# Side-chain swaps in a nanobody against a MoaD/ThiS family protein

The starting design is a nanobody modelled with all three CDR loops against a MoaD/ThiS family protein. Structures and changes in binding alike come from computer predictions, not from the lab.

Target: MMVRVSGALLRFTDYRRTINVPAPTVEAGLTELAEQYRPLRPVLFDRAGRVRRAHKIFLNGEQLAGDDLSRTAGDADSLDLLLAVSGG

Starting nanobody: QVQLQESGGGLVQAGGSLRLSCAASGYTFSTYSHGWYRQAPGKEREFVAAIDTGGITPYADSVKGRFTISRDNAKNTVYLQMNSLKPEDTAVYYCAAFNVEVDEPGYWGQGTQVTVSS

The predicted pose of the binder on its target:
């Protein structure tokens, strides 16, 4: 899937806005993204390994609930990762 | 306190255009992501579009290519440009600001009616 990251997160992805993350699910893709960009991990995930609700996740324009990230993902899918509030 | 006030709704014929505005106050507008939602009679409120601080703009499939969300941080305003309007776009349109604690937006405007006649 192609992951587009919020401008507030660019400092954690070497200022890459769009990142190709091959993965079978949205959750696996976000995990792989955080492995590729290690400083992003504590920003994306809480200590229980769940994606923090400050991140709004849209798969092809459909917002996913925080407990609905096992959704299948493929090469044609677009994931938008929005941060609800950025630091100032 | 956070306030969101929509404007720009009205009656328009199919194929026409409207531009909605959402004036925000009571918070640091430039640090928040915002969205537009709509609710037709007898239906659940549904997502239309969102915009973050860095210009990421997801759209619902039903409006892609016809609607454009934008923001003006100097005016504390979010916009929704609606082109090629259809009768099924008839709804009350709500501006929203996202919340860090839950999936749904934490702050909502009062809504503006958009009516598209055939």
């Amino acid at each position: 899937m192609m992951v587009r990251v919020s401008g507030a997160l660019l400092r954690f992805t070497d200022y890459r806005r769009t990142i190709n993350v091959p993965a079978p699910t949205v959750e696996a893709g976000l995990t792989e993204l955080a492995e590729q960009y290690r400083p992003l991990r504590p920003v994306l995930f809480d200590r229980a390994g769940r994606v923090r609700r400050a991140h709004k996740i849209f798969l092809n324009g459909e917002q996913l609930a925080g407990d609905d990230l096992s959704r299948t993902a493929g090469d044609a899918d677009s994931l938008d990762l929005l941060l609800a509030v950025s630091g100032g | 306190q956070v306030q969101l006030q929509e404007s720009g709704g009205g009656l328009v014929q199919a194929g026409g255009s409207l531009r909605l505005s959402c004036a925000a106050s009571g918070y640091t507008f430039s640090t928040y992501s915002h969205g537009w939602y709509r609710q037709a009679p007898g239906k659940e409120r549904e997502f239309v579009a969102a915009i973050d601080t860095g210009g990421i703009t997801p759209y619902a499939d039903s409006v892609k290519g016809r609607f454009t969300i934008s923001r003006d941080n100097a005016k504390n305003t979010v916009y929704l440009q609606m082109n090629s309007l259809k009768p099924e776009d008839t709804a009350v349109y709500y501006c929203a600001a996202f919340n860090v604690e839950v999936d749904e937006p934490g702050y909502w405007g009062q809504g503006t009616q958009v009516t598209v006649s055939s």

Numbering runs sequentially along each chain, with no antibody scheme. CDR1 lies along the target's tail, from Leu83 to Ser86. CDR2 covers the target's strand residues Arg4, Phe58, Asp80 and Leu82. CDR3 hydrogen-bonds to the target's Ala54 and Lys56 and forms a salt bridge with its Arg53.

Each candidate is built from, and compared with, the best design so far, called the reference. All swaps are in the binder.

## F98I

In the computational screen, F98I is predicted to weaken binding sharply. The binder's Phe98, in CDR3, rests against the target's Lys56 and Ala84, and with isoleucine no reliable complex emerges. A short, branched side chain probably cannot cover the same surface as a flat ring.

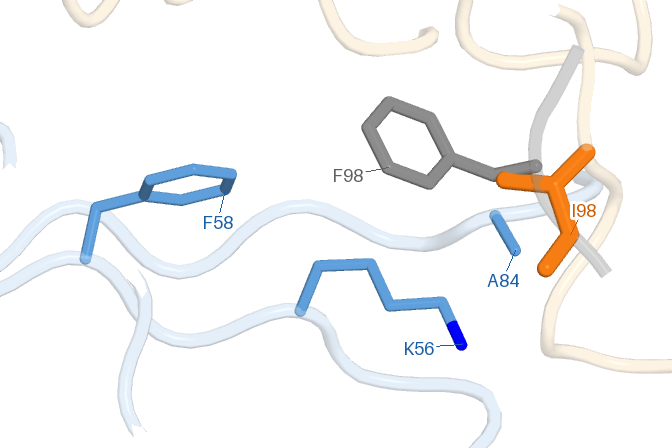
F98I overlaid on the reference pose near the target's Lys56, Phe58 and Ala84, with the old side chain gray, the new one orange and target residues blue. Only one of the repeated predictions is pictured each time, with dashes for its possible hydrogen bonds; some don't hold up in repeat predictions, and the text doesn't count them.

## I56M

With I56M, the binder likely ranks above the reference. In CDR2, methionine keeps isoleucine's contacts with the target's Arg4, Asp80 and Leu82 but loses Val5. Its flexible chain may settle better across these strands, though the contacts alone do not explain the gain. This becomes the reference.

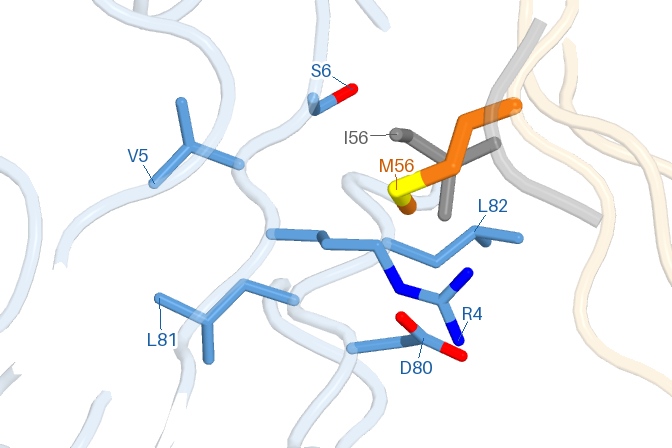
I56M beside the target's Arg4, Val5, Asp80 and Leu82.

## S33D, M56G, P58R and V102L

Together, these swaps make a far poorer predicted binder, with no dependable pose. The binder's Ser33 normally hydrogen-bonds to the target backbone at Leu83 and Ala84, Met56 and Pro58 cover the target's Leu82, and the Val102 backbone bonds to its Lys56. Lost packing or new charges in tight spaces could each be responsible.

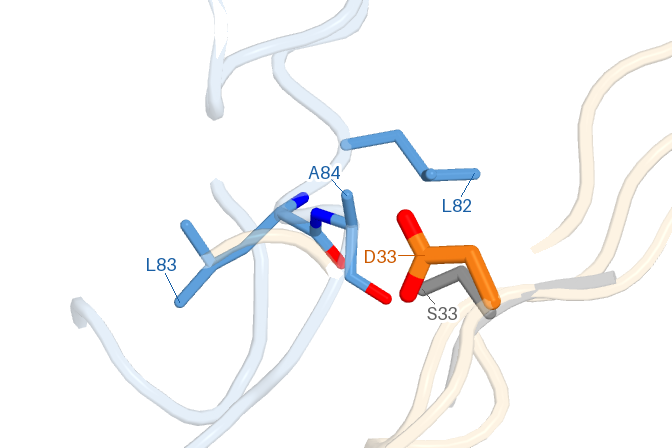
S33D overlaid on the reference pose near the target's Leu82, Leu83 and Ala84.

## S33F, A50W, D52S and D103L

If these swaps go ahead, the reference is expected to remain much the better binder. The candidate has no convincing placement. Large rings replace two small binder residues near the target's Leu82, while the binder gives up Asp52, which bonds to the target's Ser6, and Asp103, which pairs with its Arg53. Crowding and lost polar contacts are both plausible causes.

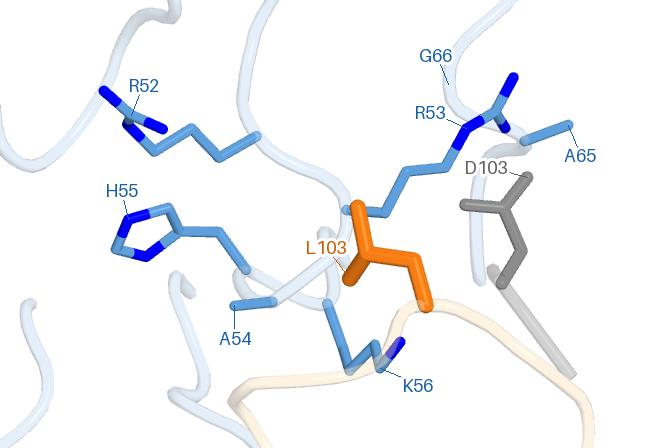
D103L overlaid on the reference pose near the target's Arg53, Ala65 and Gly66.

## Y32M, T53S, F98Y and V100Y

The screen predicts weaker binding for this set. The binder's Met32 only grazes the target's Val85, where tyrosine sat firmly, and Ser53 drops threonine's hydrogen bond to the target's Ser86. Tyr98 loses the target's Ala84, and Asp103 no longer packs against its Arg53. Tyr100 does reach the target's Ser86, but the losses seem to outweigh that.

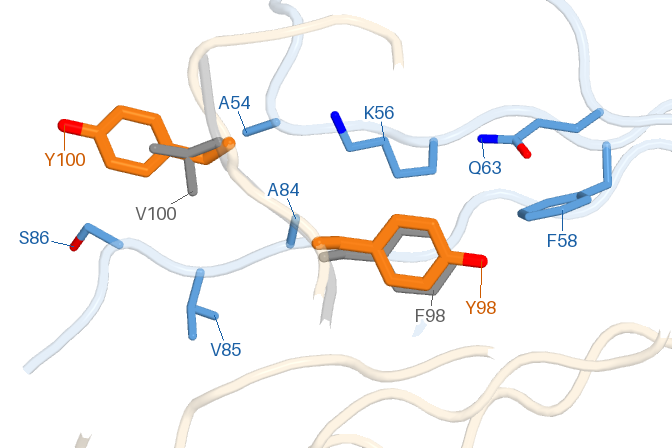
F98Y and V100Y among the target's Ala54, Lys56, Ala84, Val85 and Ser86.

## Y32R, A50Y, N99V and D103N

This candidate likely ranks far below the reference. Its pose is too uncertain to read. The swaps put a charge beside the target's Val85, add bulk near its Phe58 and remove the charge that pairs with its Arg53. The binder's Asn99 bonds to the target's Lys56 through its backbone, which valine might distort. No single swap can be blamed.

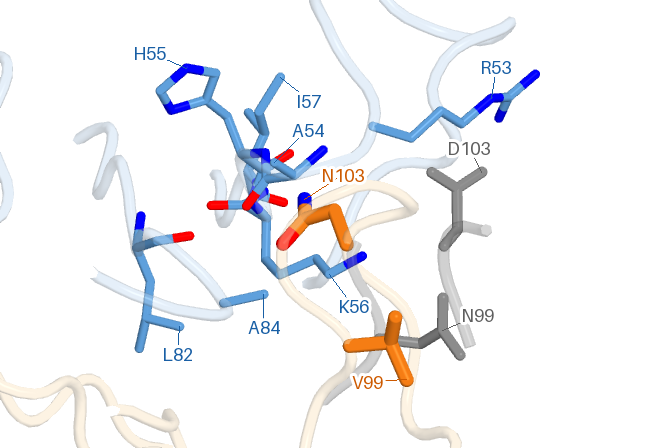
D103N and N99V overlaid on the reference pose near the target's Arg53, Lys56 and Ala84.

## F98M

Relative to the reference, F98M makes a much poorer predicted binder. The binder's Phe98 now touches the target's Lys56, Leu82 and Ala84, whereas methionine yields no trustworthy complex. As with isoleucine, being hydrophobic appears insufficient without the ring's shape.

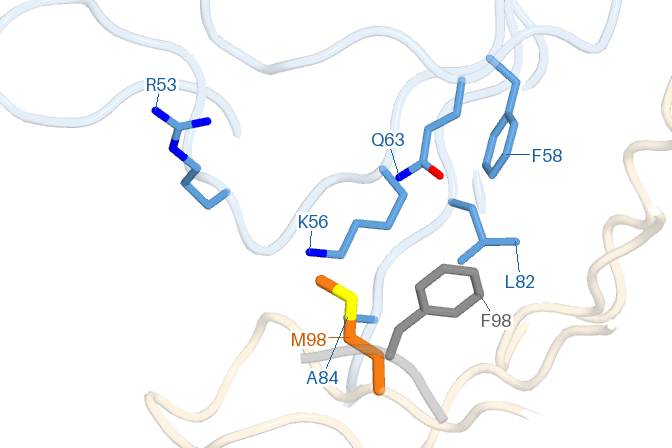
F98M overlaid on the reference pose near the target's Lys56, Leu82 and Ala84.

## T31I, Y59V, V100Q and E101R

With these swaps in place, the reference is predicted to be outperformed. In CDR1, Ile31 keeps the backbone bond to the target's Ser86 and adds hydrophobic contact with its Val85. The binder's Gln100 preserves valine's contacts with the target's Ala54 and Val85, while positions 59 and 101 still just brush the target's Gly61 and Arg53. The binder's Asp103 loses a bond to the target's Gln63. No swap can take individual credit, and all four enter the new reference.

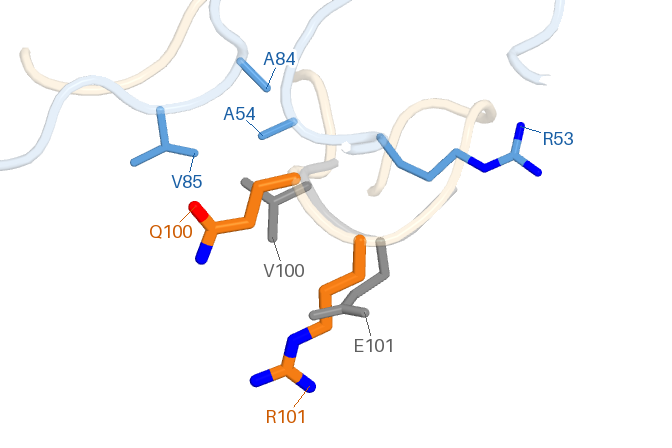
V100Q and E101R near the target's Arg53, Ala54 and Val85.

## A50S

A50S is predicted to weaken binding greatly. The binder's Ala50, in CDR2, only skims the target's Phe58 and Leu82, yet serine leaves the complex without a credible pose. Such light contact does not explain the drop, although a hydroxyl may be costly beside these hydrophobic residues.

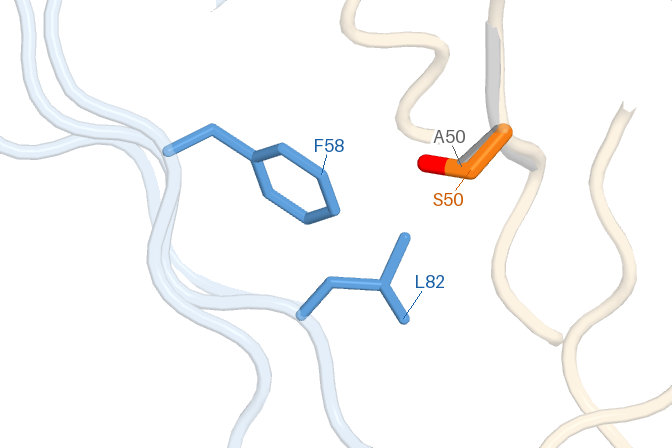
A50S overlaid on the reference pose near the target's Phe58 and Leu82.

## I31A

With I31A, the binder likely ranks alongside the reference. Alanine gives up the contact with the target's Val85 but keeps the backbone bond to its Ser86, suggesting that isoleucine's extra packing counts for little. Ile31 stays.

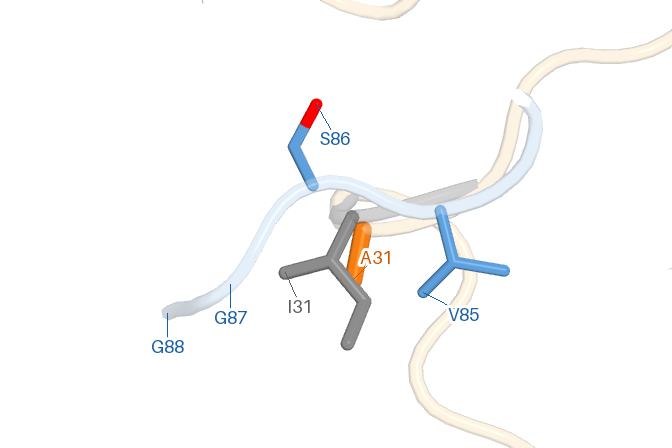
I31A beside the target's Val85 and Ser86.

## D52Y

D52Y makes the nanobody a far poorer binder in the model, with no settled pose. The binder's Asp52 hydrogen-bonds to the target's Ser6 and the backbone of its Gly7, and lies against its Leu82. Tyrosine is probably too large to reproduce that compact polar fit.

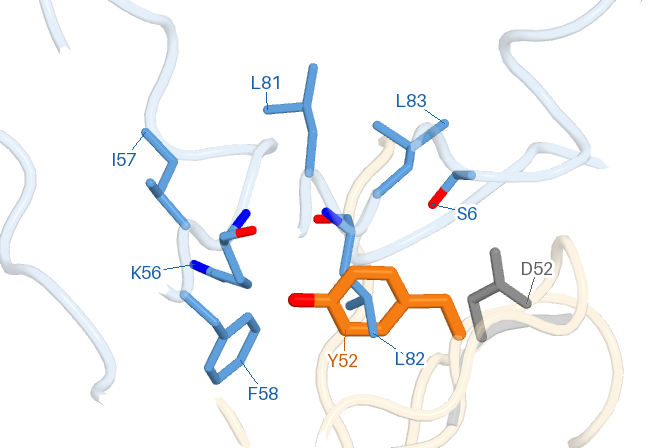
D52Y overlaid on the reference pose near the target's Ser6 and Leu82.

## I31Y, S33V, N99W and D103Y

Against this candidate, the reference is expected to bind far better. No reliable pose is found. Valine lacks the hydroxyl that the binder's Ser33 offers the target's Leu83 backbone, tyrosine at 103 cannot form the salt bridge with its Arg53, and two more rings must fit near the target's tail. Their effects cannot be separated.

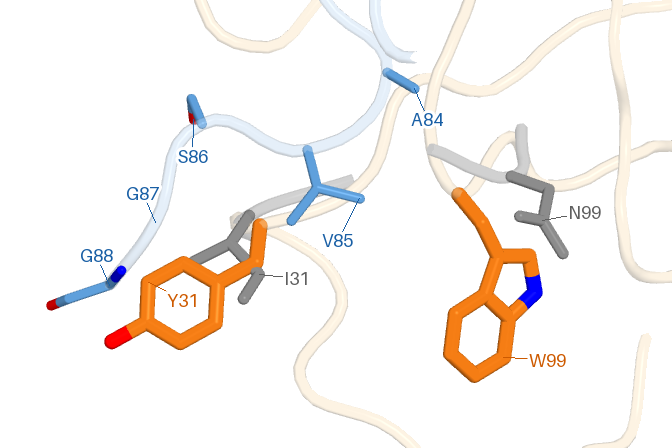
N99W and I31Y overlaid on the reference pose along the target's Ala84 to Gly88.

## I31T, P58R, Q100V and R101E

The screen predicts a large loss of binding for this group, and no clear placement. Three swaps restore starting residues, so suspicion falls on P58R, though it is not tested alone. The binder's Pro58 nestles against the target's Phe58, Asp80 and Leu82, where a long, charged arginine may not fit.

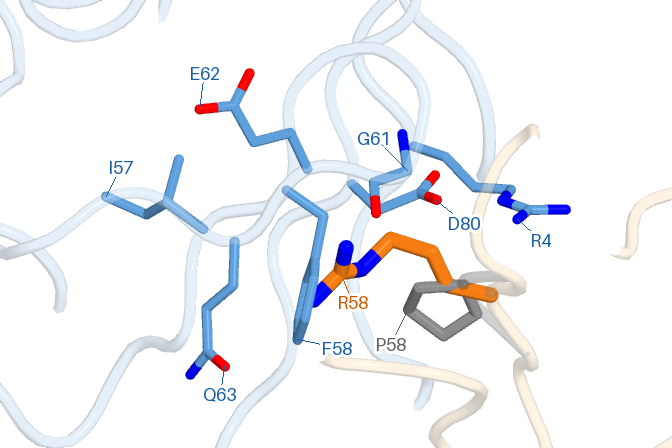
P58R overlaid on the reference pose near the target's Arg4, Phe58 and Asp80.

## Q100D

Q100D likely ranks level with the reference. Like glutamine and valine before it, aspartate bonds backbone to backbone with the target's Ala54 and touches its Ala54 and Val85. The main chain seems to do most of the work here. Gln100 stays.

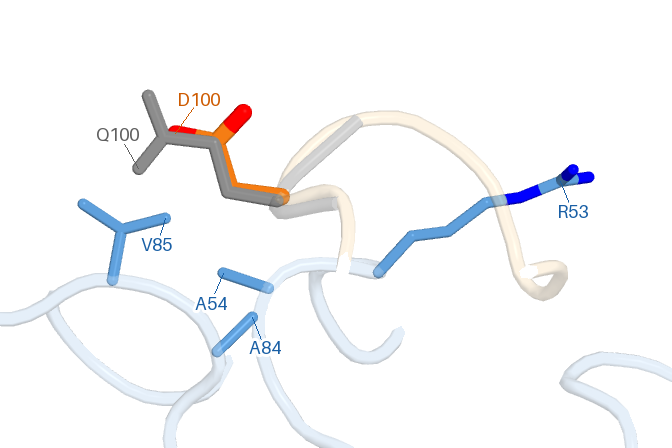
Q100D beside the target's Arg53, Ala54 and Val85.

## N99Y

Compared with the reference, N99Y gives a much poorer predicted binder, without a dependable pose. The binder's Asn99 bonds to the target's Lys56 only through its backbone, so the contacts offer no direct explanation. Asparagine may help shape CDR3, which would also fit the poor results of the sets containing valine or tryptophan here.

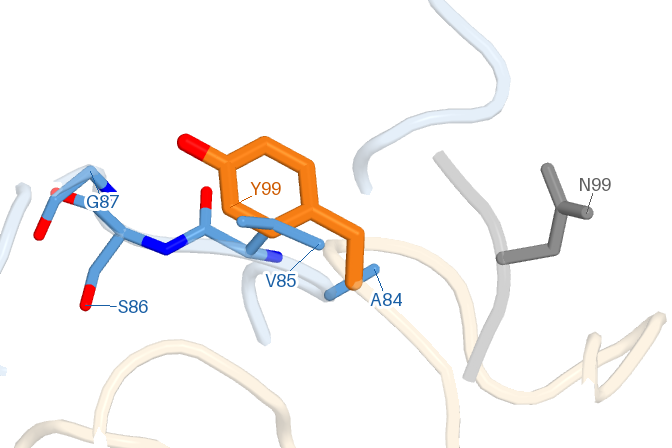
N99Y overlaid on the reference pose near the target's Ala84, Val85 and Ser86.

## R101Y

With R101Y, the reference is expected to be roughly matched as a binder. Both side chains only graze the target's Arg53, which may explain the tolerance. The binder's Asp103 regains its bond to the target's Gln63, while Gln100 loses contact with its Val85. Arg101 stays.

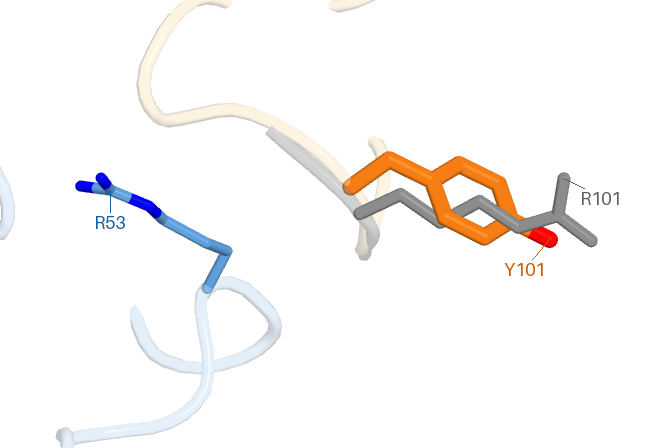
R101Y next to the target's Arg53.

## F98L

F98L is predicted to weaken binding. Leucine still touches the target's Lys56 and Ala84 but no longer reaches its Leu82, and an added bond from the binder's Ser33 to the target's Ala84 backbone does not compensate. Leucine preserves a pose, unlike isoleucine or methionine, yet seems an incomplete substitute for the ring.

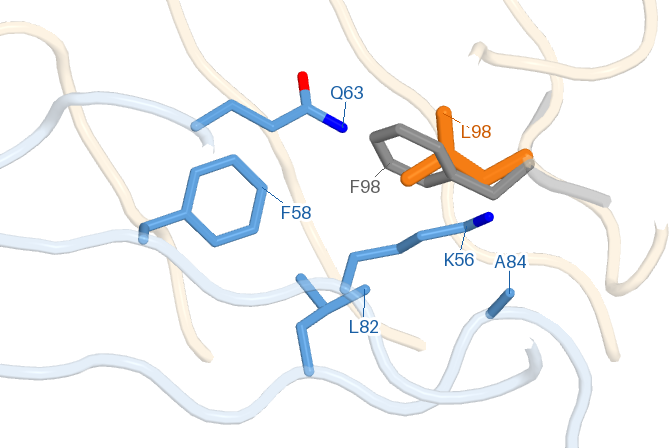
F98L among the target's Lys56, Leu82 and Ala84.

## The final design

The best design carries T31I, I56M, Y59V, V100Q and E101R. It is predicted to bind far better than the start, with a confidently modelled interface.

Final nanobody: QVQLQESGGGLVQAGGSLRLSCAASGYTFSIYSHGWYRQAPGKEREFVAAIDTGGMTPVADSVKGRFTISRDNAKNTVYLQMNSLKPEDTAVYYCAAFNQRVDEPGYWGQGTQVTVSS

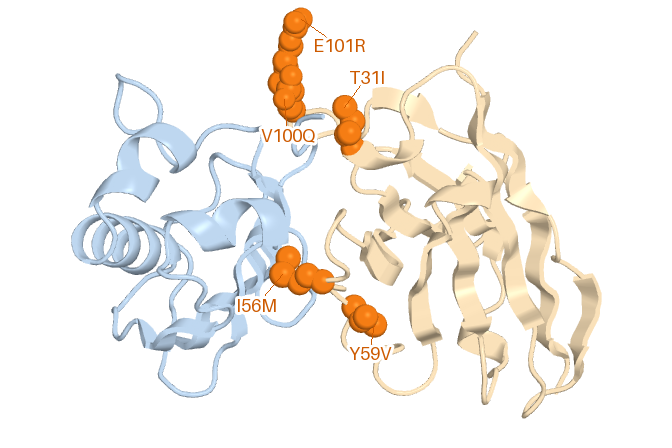
The final complex, with the target pale blue, the binder pale orange and side chains that differ from the start as orange spheres.

## What this target wants

The predictions favor close-fitting hydrophobic cover around the target's Leu82. On the binder, that means phenylalanine at 98, methionine over isoleucine at 56 and a small, nonpolar alanine at 50. Pro58 probably belongs with them.

Around that patch, they favor keeping the binder's short polar residues: Asp52 facing the target's Ser6 and Gly7, and Asn99 in CDR3. The binder's Ser33, Thr53 and Asp103 also look worth keeping for their bonds to the target's Leu83, Ser86 and Arg53, as does Tyr32 against its Val85, though these were changed only in groups.

Binder positions 31, 100 and 101 appear more forgiving, as they rely mainly on backbone bonds or make little contact. The swaps to avoid, by these predictions, are aliphatic replacements at 98, a hydroxyl at 50 and bulky rings at 52 or 99.